Researcher: The target is an acetyltransferase (GNAT) domain-containing protein from Gammaproteobacteria.

Target sequence: MEFQQYTSEHRTKCVEVFDSNIGKYFDLSEREEFIAFLDSLNESGDYYVYVKDNRVLACGGIGVNSTVASLDWGVVHRDLHGQGLGTNLTDFRLVRLKANSAIDVVKIETSQHTEGFYKKRGFMTTKVVKNGFGEGIDCVSMEYRVAL

Starting minibinder: DSLFERDFEFLARNLDSFSIRDLLREFRRFVIRNFGRRLYELFIRRFDRRRVTEREQYNYVKRLLREVRSSEFRDDPRGQRRYLRRKLLRRYFQ

The predicted pose of the binder on its target:
């Protein structure tokens, strides 16, 4: 499985992947934020896509600030959940972050529906805001300690 | 770009002089003037989702502005503007 760098040609296809997750995993109010985020990216992008048969199946990015990194806007097409794409996307991003010796911690915000997925990968919950992303979608903050 | 440079320099020069309320007010004005009201509203939603206090918002804003000033773009106002826009739109609150 190979991820490639996001470019503006992927914009509409990434929004389709995001839209497939509205309701359970993302609130509709986050759609505008995601689109604005994509439009803020440039060619040096820390955002990646998995393309198969001219479709985007998964996308997600990383962020780095000093010793703290993040996983940004990771989304797998709703119809393809449970097929290992989420694992592959997360592992791809973590491998890249672990190669950076300056990174001490990786932080994420996710829903209560995906919290267990990240726990199995070594993330620990640090804060929960009930309905933080919208009615029925909690904002779950989690951390992964790199090294040691 | 000259507007961004002047506004950013004002904030950066006075960063340690602002009260919590004054910094947050000036930061709101700065973002709206240089990036638009829509971008500010998307950004502020991140604080609301996390129920962050004004002190936590203040600390985040100070850290962000110091980061931009000391970054690889410290003498590049266009680079500073692009970098800041990207940070304002990240989902993760750092």

Modeller: All structures and outcomes here are computed predictions, untested by experiment.

Researcher: True or false: changing binder Arg49 to Tyr and Tyr92 to Lys boosts predicted affinity.

Modeller: False; predicted affinity falls. Neither version has a reliable placement on the target, so contacts cannot explain why. The starting binder remains the template, the best design so far, on which the next is built.

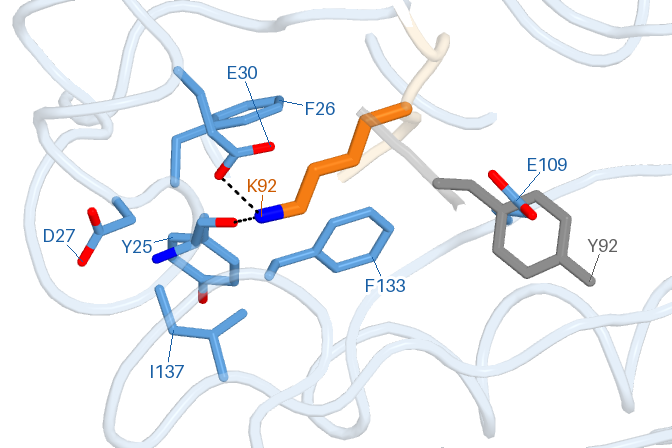
Tyr92 to Lys near target Phe26, Glu30 and Phe133, with the old binder overlaid on the new pose, the old side chain gray, the new orange and target residues blue. Throughout, dashed lines are the polar contacts of just the one model drawn; some don't hold up in repeat predictions, and the text doesn't count them.

Researcher: Do Arg45 to Glu and Arg90 to Asn undermine the template?

Modeller: Yes, modelled binding weakens, and both are dropped. The placement is still too uncertain to suggest a cause.

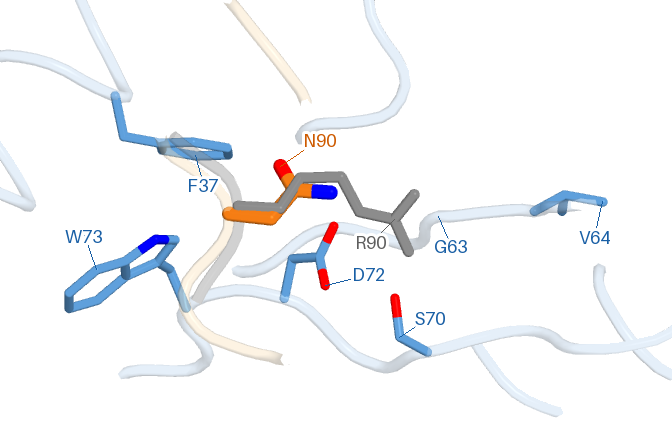
Arg90 to Asn near target Ser70, Asp72 and Trp73.

Researcher: Is the design with Ile20 to Pro and Gln94 to Phe predicted to bind better?

Modeller: Yes, predicted better, and it becomes the template. A credible pose emerges, with binder Pro20 in helix 2 making no consistent target contact and terminal Phe94 grazing target Val68 and Glu109. Such sparse contacts leave the gain unexplained.

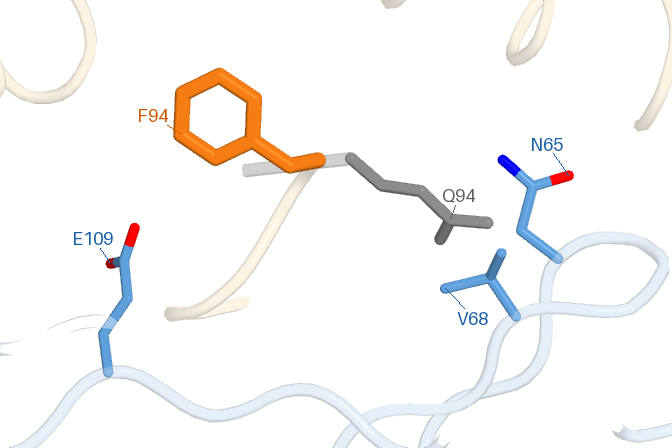
Gln94 to Phe near target Asn65, Val68 and Glu109.

Researcher: True or false: Arg38 to Lys with Tyr92 to Arg raises expected affinity.

Modeller: True, expected affinity rises, and both are kept. In binder helix 3, Lys38 preserves the salt bridge to target Glu32. In the tail loop, Arg92 lies against target Ser70, Lys107, Ile108 and Glu109, as tyrosine does, but adds a salt bridge to Glu109. That may outweigh repulsion from Lys107, although neither substitution is tested alone.

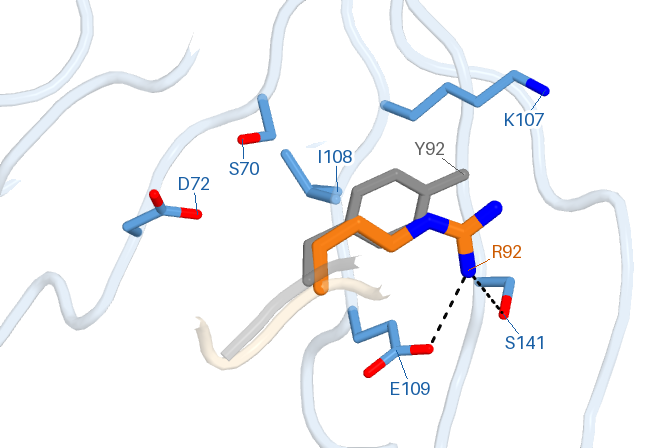
Tyr92 to Arg near target Ser70, Lys107, Ile108 and Glu109.

Researcher: Do Arg50 to Trp and Arg92 to Lys undermine what the template does well?

Modeller: Yes, predicted binding is far weaker, so the template stands. Both binder arginines pair with target Glu109, and the new design has no dependable pose. Tryptophan removes a charge from helix 3, and lysine offers fewer hydrogen bonds than arginine; either could matter.

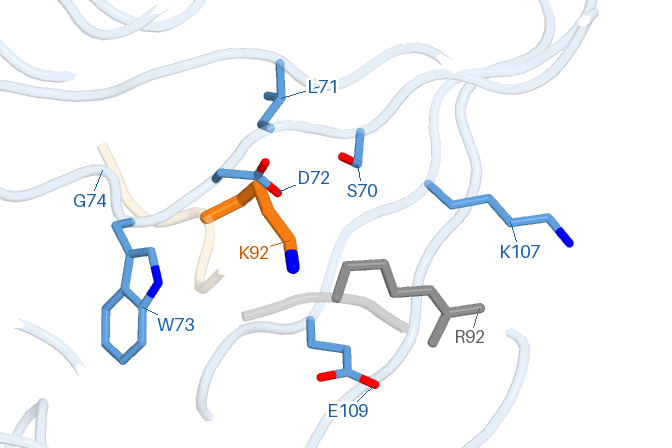
Arg92 to Lys, overlaid on the earlier design's pose, near target Ser70, Asp72 and Glu109.

Researcher: Are Phe73 to Lys and Arg90 to Gln predicted to make a better binder?

Modeller: Yes, the prediction improves, and both carry forward. Binder loop position 73 has no lasting target contact either way. Gln90 in the tail keeps the hydrogen bond to target Ser70 but gives up the salt bridge to Asp72, which now bonds to binder Arg91's backbone. Binder Arg92 also loses its bridge to target Glu109, so the contacts offer no simple explanation.

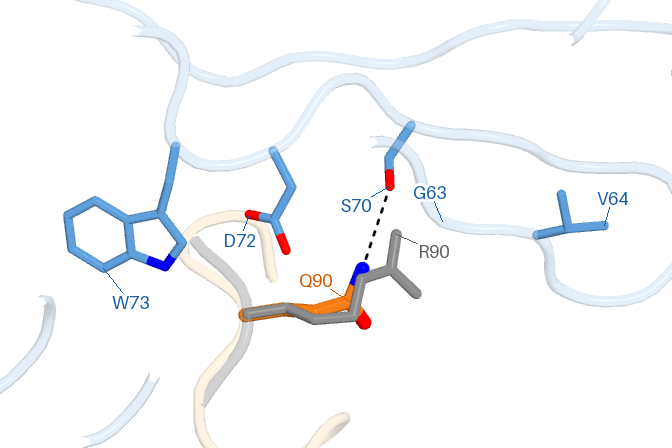
Arg90 to Gln near target Gly63, Ser70 and Asp72.

Researcher: True or false: Arg49 to Val with Phe93 to Tyr strengthens modelled binding.

Modeller: False; modelled affinity drops sharply, and neither is kept. Binder Arg49 in helix 3 forms a salt bridge to target Asp27 and hydrogen bonds to Ser29 and the Phe133 backbone, whereas binder Phe93 only brushes target Glu109. Valine's side chain cannot make those polar links, which may be why no convincing pose remains.

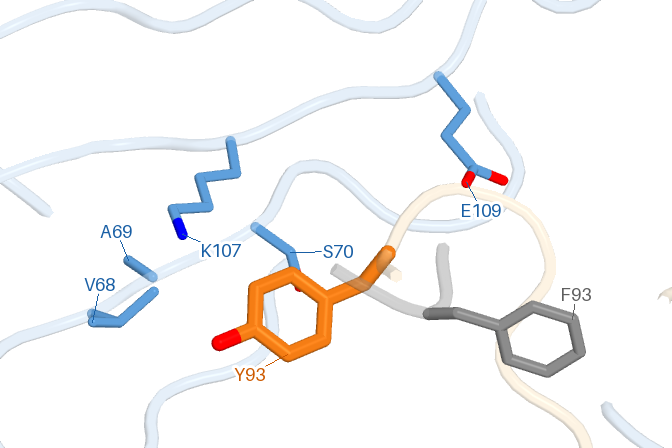
Phe93 to Tyr near target Val68, Lys107 and Glu109.

Researcher: Do Arg85 to Met and Phe93 to His set the template back?

Modeller: Yes, predicted binding suffers greatly, and both are discarded. In binder helix 5, Met85 rests on target Ser40 just as arginine does. Binder His93 gains hydrogen bonds to target Arg93 and Tyr118, but the pose shifts, and binder Arg49 loses its bond to target Phe133's backbone. The rearrangement may cost more than it gains.

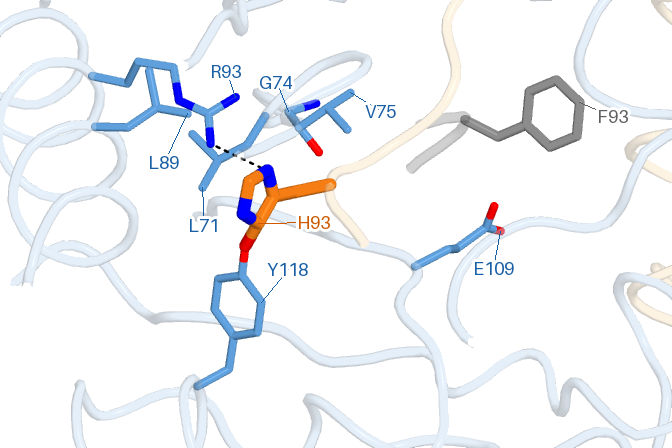
Phe93 to His, with the old binder overlaid on the new pose, near target Gly74, Arg93 and Tyr118.

Researcher: Is the design with Arg49 to Lys and Leu89 to Phe expected to bind better?

Modeller: Yes, it is expected to, and it becomes the template. Binder Lys49 keeps the bonds to target Ser29 and Phe133 while switching its salt bridge from Asp27 to Glu33. In binder helix 5, Phe89 retains leucine's contacts with target Ala36, Phe37 and Trp73 and also reaches Glu33. The larger ring may cover this patch better, though the credit belongs to the pair.

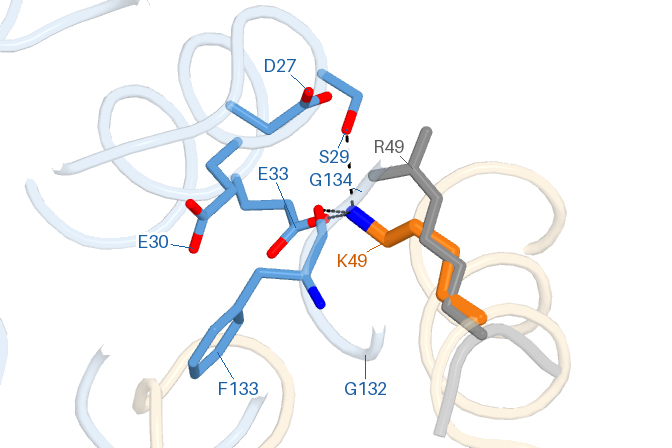
Arg49 to Lys near target Asp27, Ser29, Glu33 and Phe133.

Researcher: True or false: Leu42 to Tyr with Arg92 to Asn increases computed affinity.

Modeller: False; computed affinity falls steeply, leaving the template unchanged. In binder helix 3, Leu42 touches target Glu32 and Glu33, while tyrosine touches only Glu32. Binder Asn92 keeps target Ser70 and Ile108 but loses Lys107 and Glu109, perhaps because it is too short.

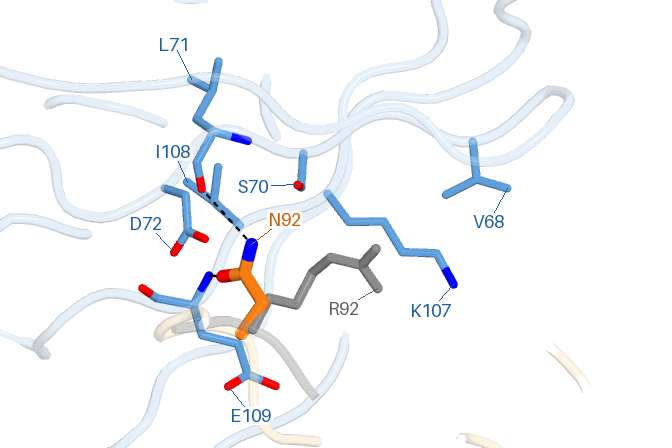
Arg92 to Asn near target Ser70, Lys107, Ile108 and Glu109.

Researcher: Do Glu67 to Gln and Arg91 to Tyr undermine the template?

Modeller: Yes, modelled binding is much weaker, so neither stays. Gln67 in binder helix 4 adds a hydrogen bond to target Asn65. However, binder Arg91 lies against target Phe26, Trp73 and Phe133 while pairing with Glu30, and tyrosine trades all that for contact with Asp72 and Glu109. Aromatic rings beside an acid plausibly favor a cation.

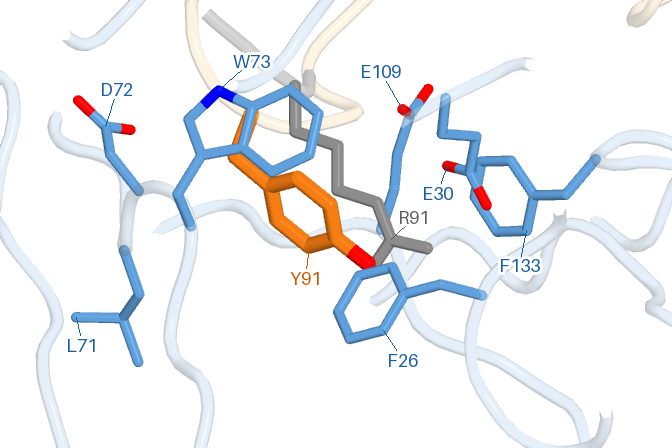
Arg91 to Tyr near target Phe26, Glu30, Trp73 and Phe133.

Researcher: Are Arg51 to Glu and Arg91 to Gln predicted to give a better binder?

Modeller: No, predicted far worse, and the template holds. Binder loop residue 51 exchanges a hydrogen bond to target Lys130's backbone for contact with Val129. Binder Gln91 bonds to target Asp72 and Trp73 but loses Glu30, Phe26 and Phe133. That again suggests a preference for arginine, though Glu51 may contribute.

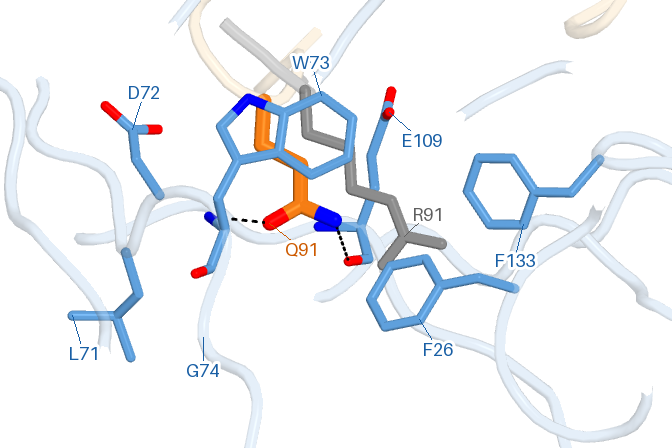
Arg91 to Gln near target Phe26, Asp72, Trp73 and Phe133.

Researcher: True or false: Lys49 to Arg with Arg92 to Leu boosts predicted affinity.

Modeller: False; predicted affinity declines, and both are dropped. Binder Arg49 keeps lysine's partners, but Leu92 loses regular contact with the target, and binder Arg46 loses its salt bridge to target Glu33. Those losses seem the likelier cause.

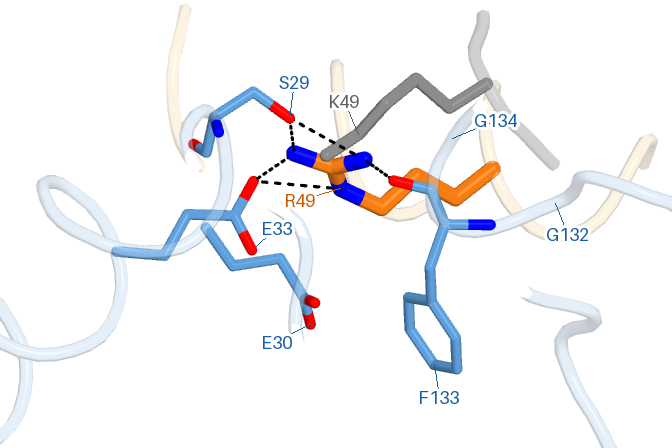
Lys49 to Arg near target Ser29, Glu33, Gly132 and Phe133.

Researcher: Do Arg46 to Ile and Gln90 to Gly undercut the template?

Modeller: Yes, expected binding is far poorer, so neither is adopted. The design has no trustworthy pose. Isoleucine in helix 3 cannot replace the salt bridge to target Glu33. Binder Gln90 by now only skims target Phe37, Asp72 and Trp73, but glycine could make the tail too flexible.

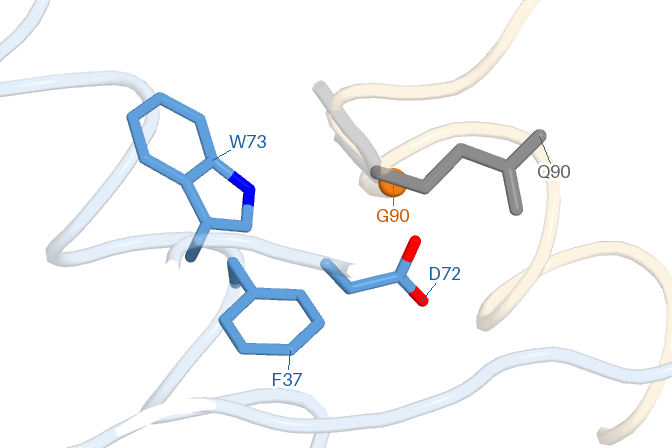
Gln90 to Gly near target Phe37, Asp72 and Trp73.

Researcher: Is the design with Arg82 to Lys and Arg85 to Gln predicted to bind better?

Modeller: Yes, predicted better, and both helix 5 substitutions are kept. Binder Arg82 rests against target Ser40 and Asn42, whereas lysine only grazes Asp39, Ser40 and Leu41. Binder Gln85 maintains contact with target Ser40 and adds a hydrogen bond to the Ala36 backbone, a possible source of the pair's gain.

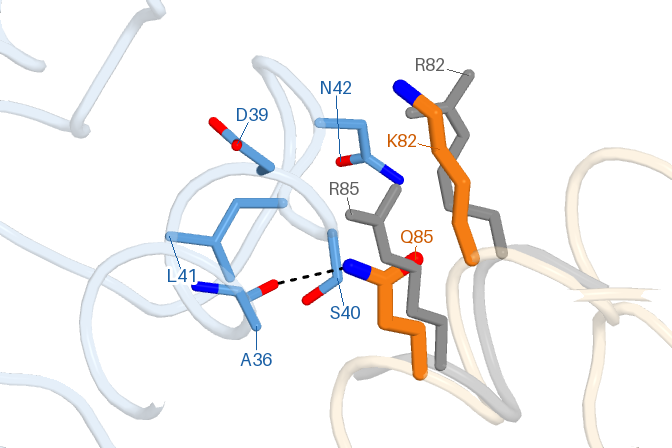
Arg82 to Lys and Arg85 to Gln near target Ala36, Ser40 and Asn42.

Researcher: Which design is best overall?

Modeller: That one, with a confidently modelled interface and far better predicted binding than the start. It carries Pro20, Lys38, Lys49, Lys73, Lys82, Gln85, Phe89, Gln90, Arg92 and Phe94.

Final sequence: DSLFERDFEFLARNLDSFSPRDLLREFRRFVIRNFGRKLYELFIRRFDKRRVTEREQYNYVKRLLREVRSSEKRDDPRGQRKYLQRKLFQRRFF

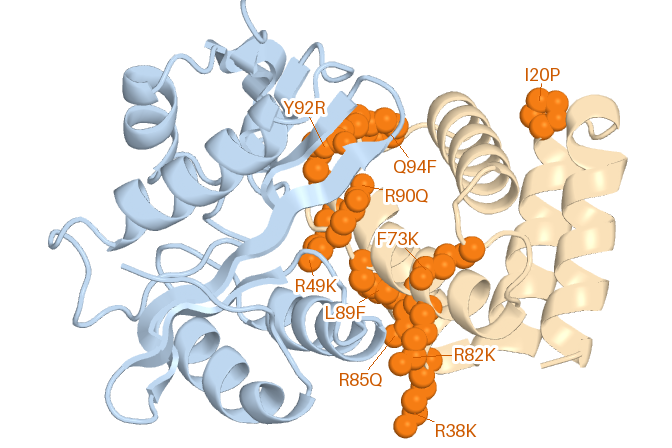
The final complex, with the target pale blue, the binder pale orange and side chains that differ from the start as orange spheres.

Researcher: What does this target want from a binder?

Modeller: The predictions favor long, positive side chains on binder helix 3: Arg46 and Lys49 for target Glu33, and Arg50 for target Glu109, with binder Leu42 packing alongside. On helix 5, they favor aromatic Phe89 against target Ala36 and Phe37, supported by hydrogen bonds from binder Gln85 and Arg86. In the tail, they favor Arg91 at the target's aromatic cluster beside Glu30, and Arg92 along the strand containing target Lys107, while the backbones of binder Phe93 and Phe94 bond to target Glu109.

They disfavor designs that strip those helix 3 charges, replace either of those tail arginines, put glycine or asparagine at binder position 90, or give position 93 a polar ring. Because the substitutions come in pairs, each single-position preference remains an inference.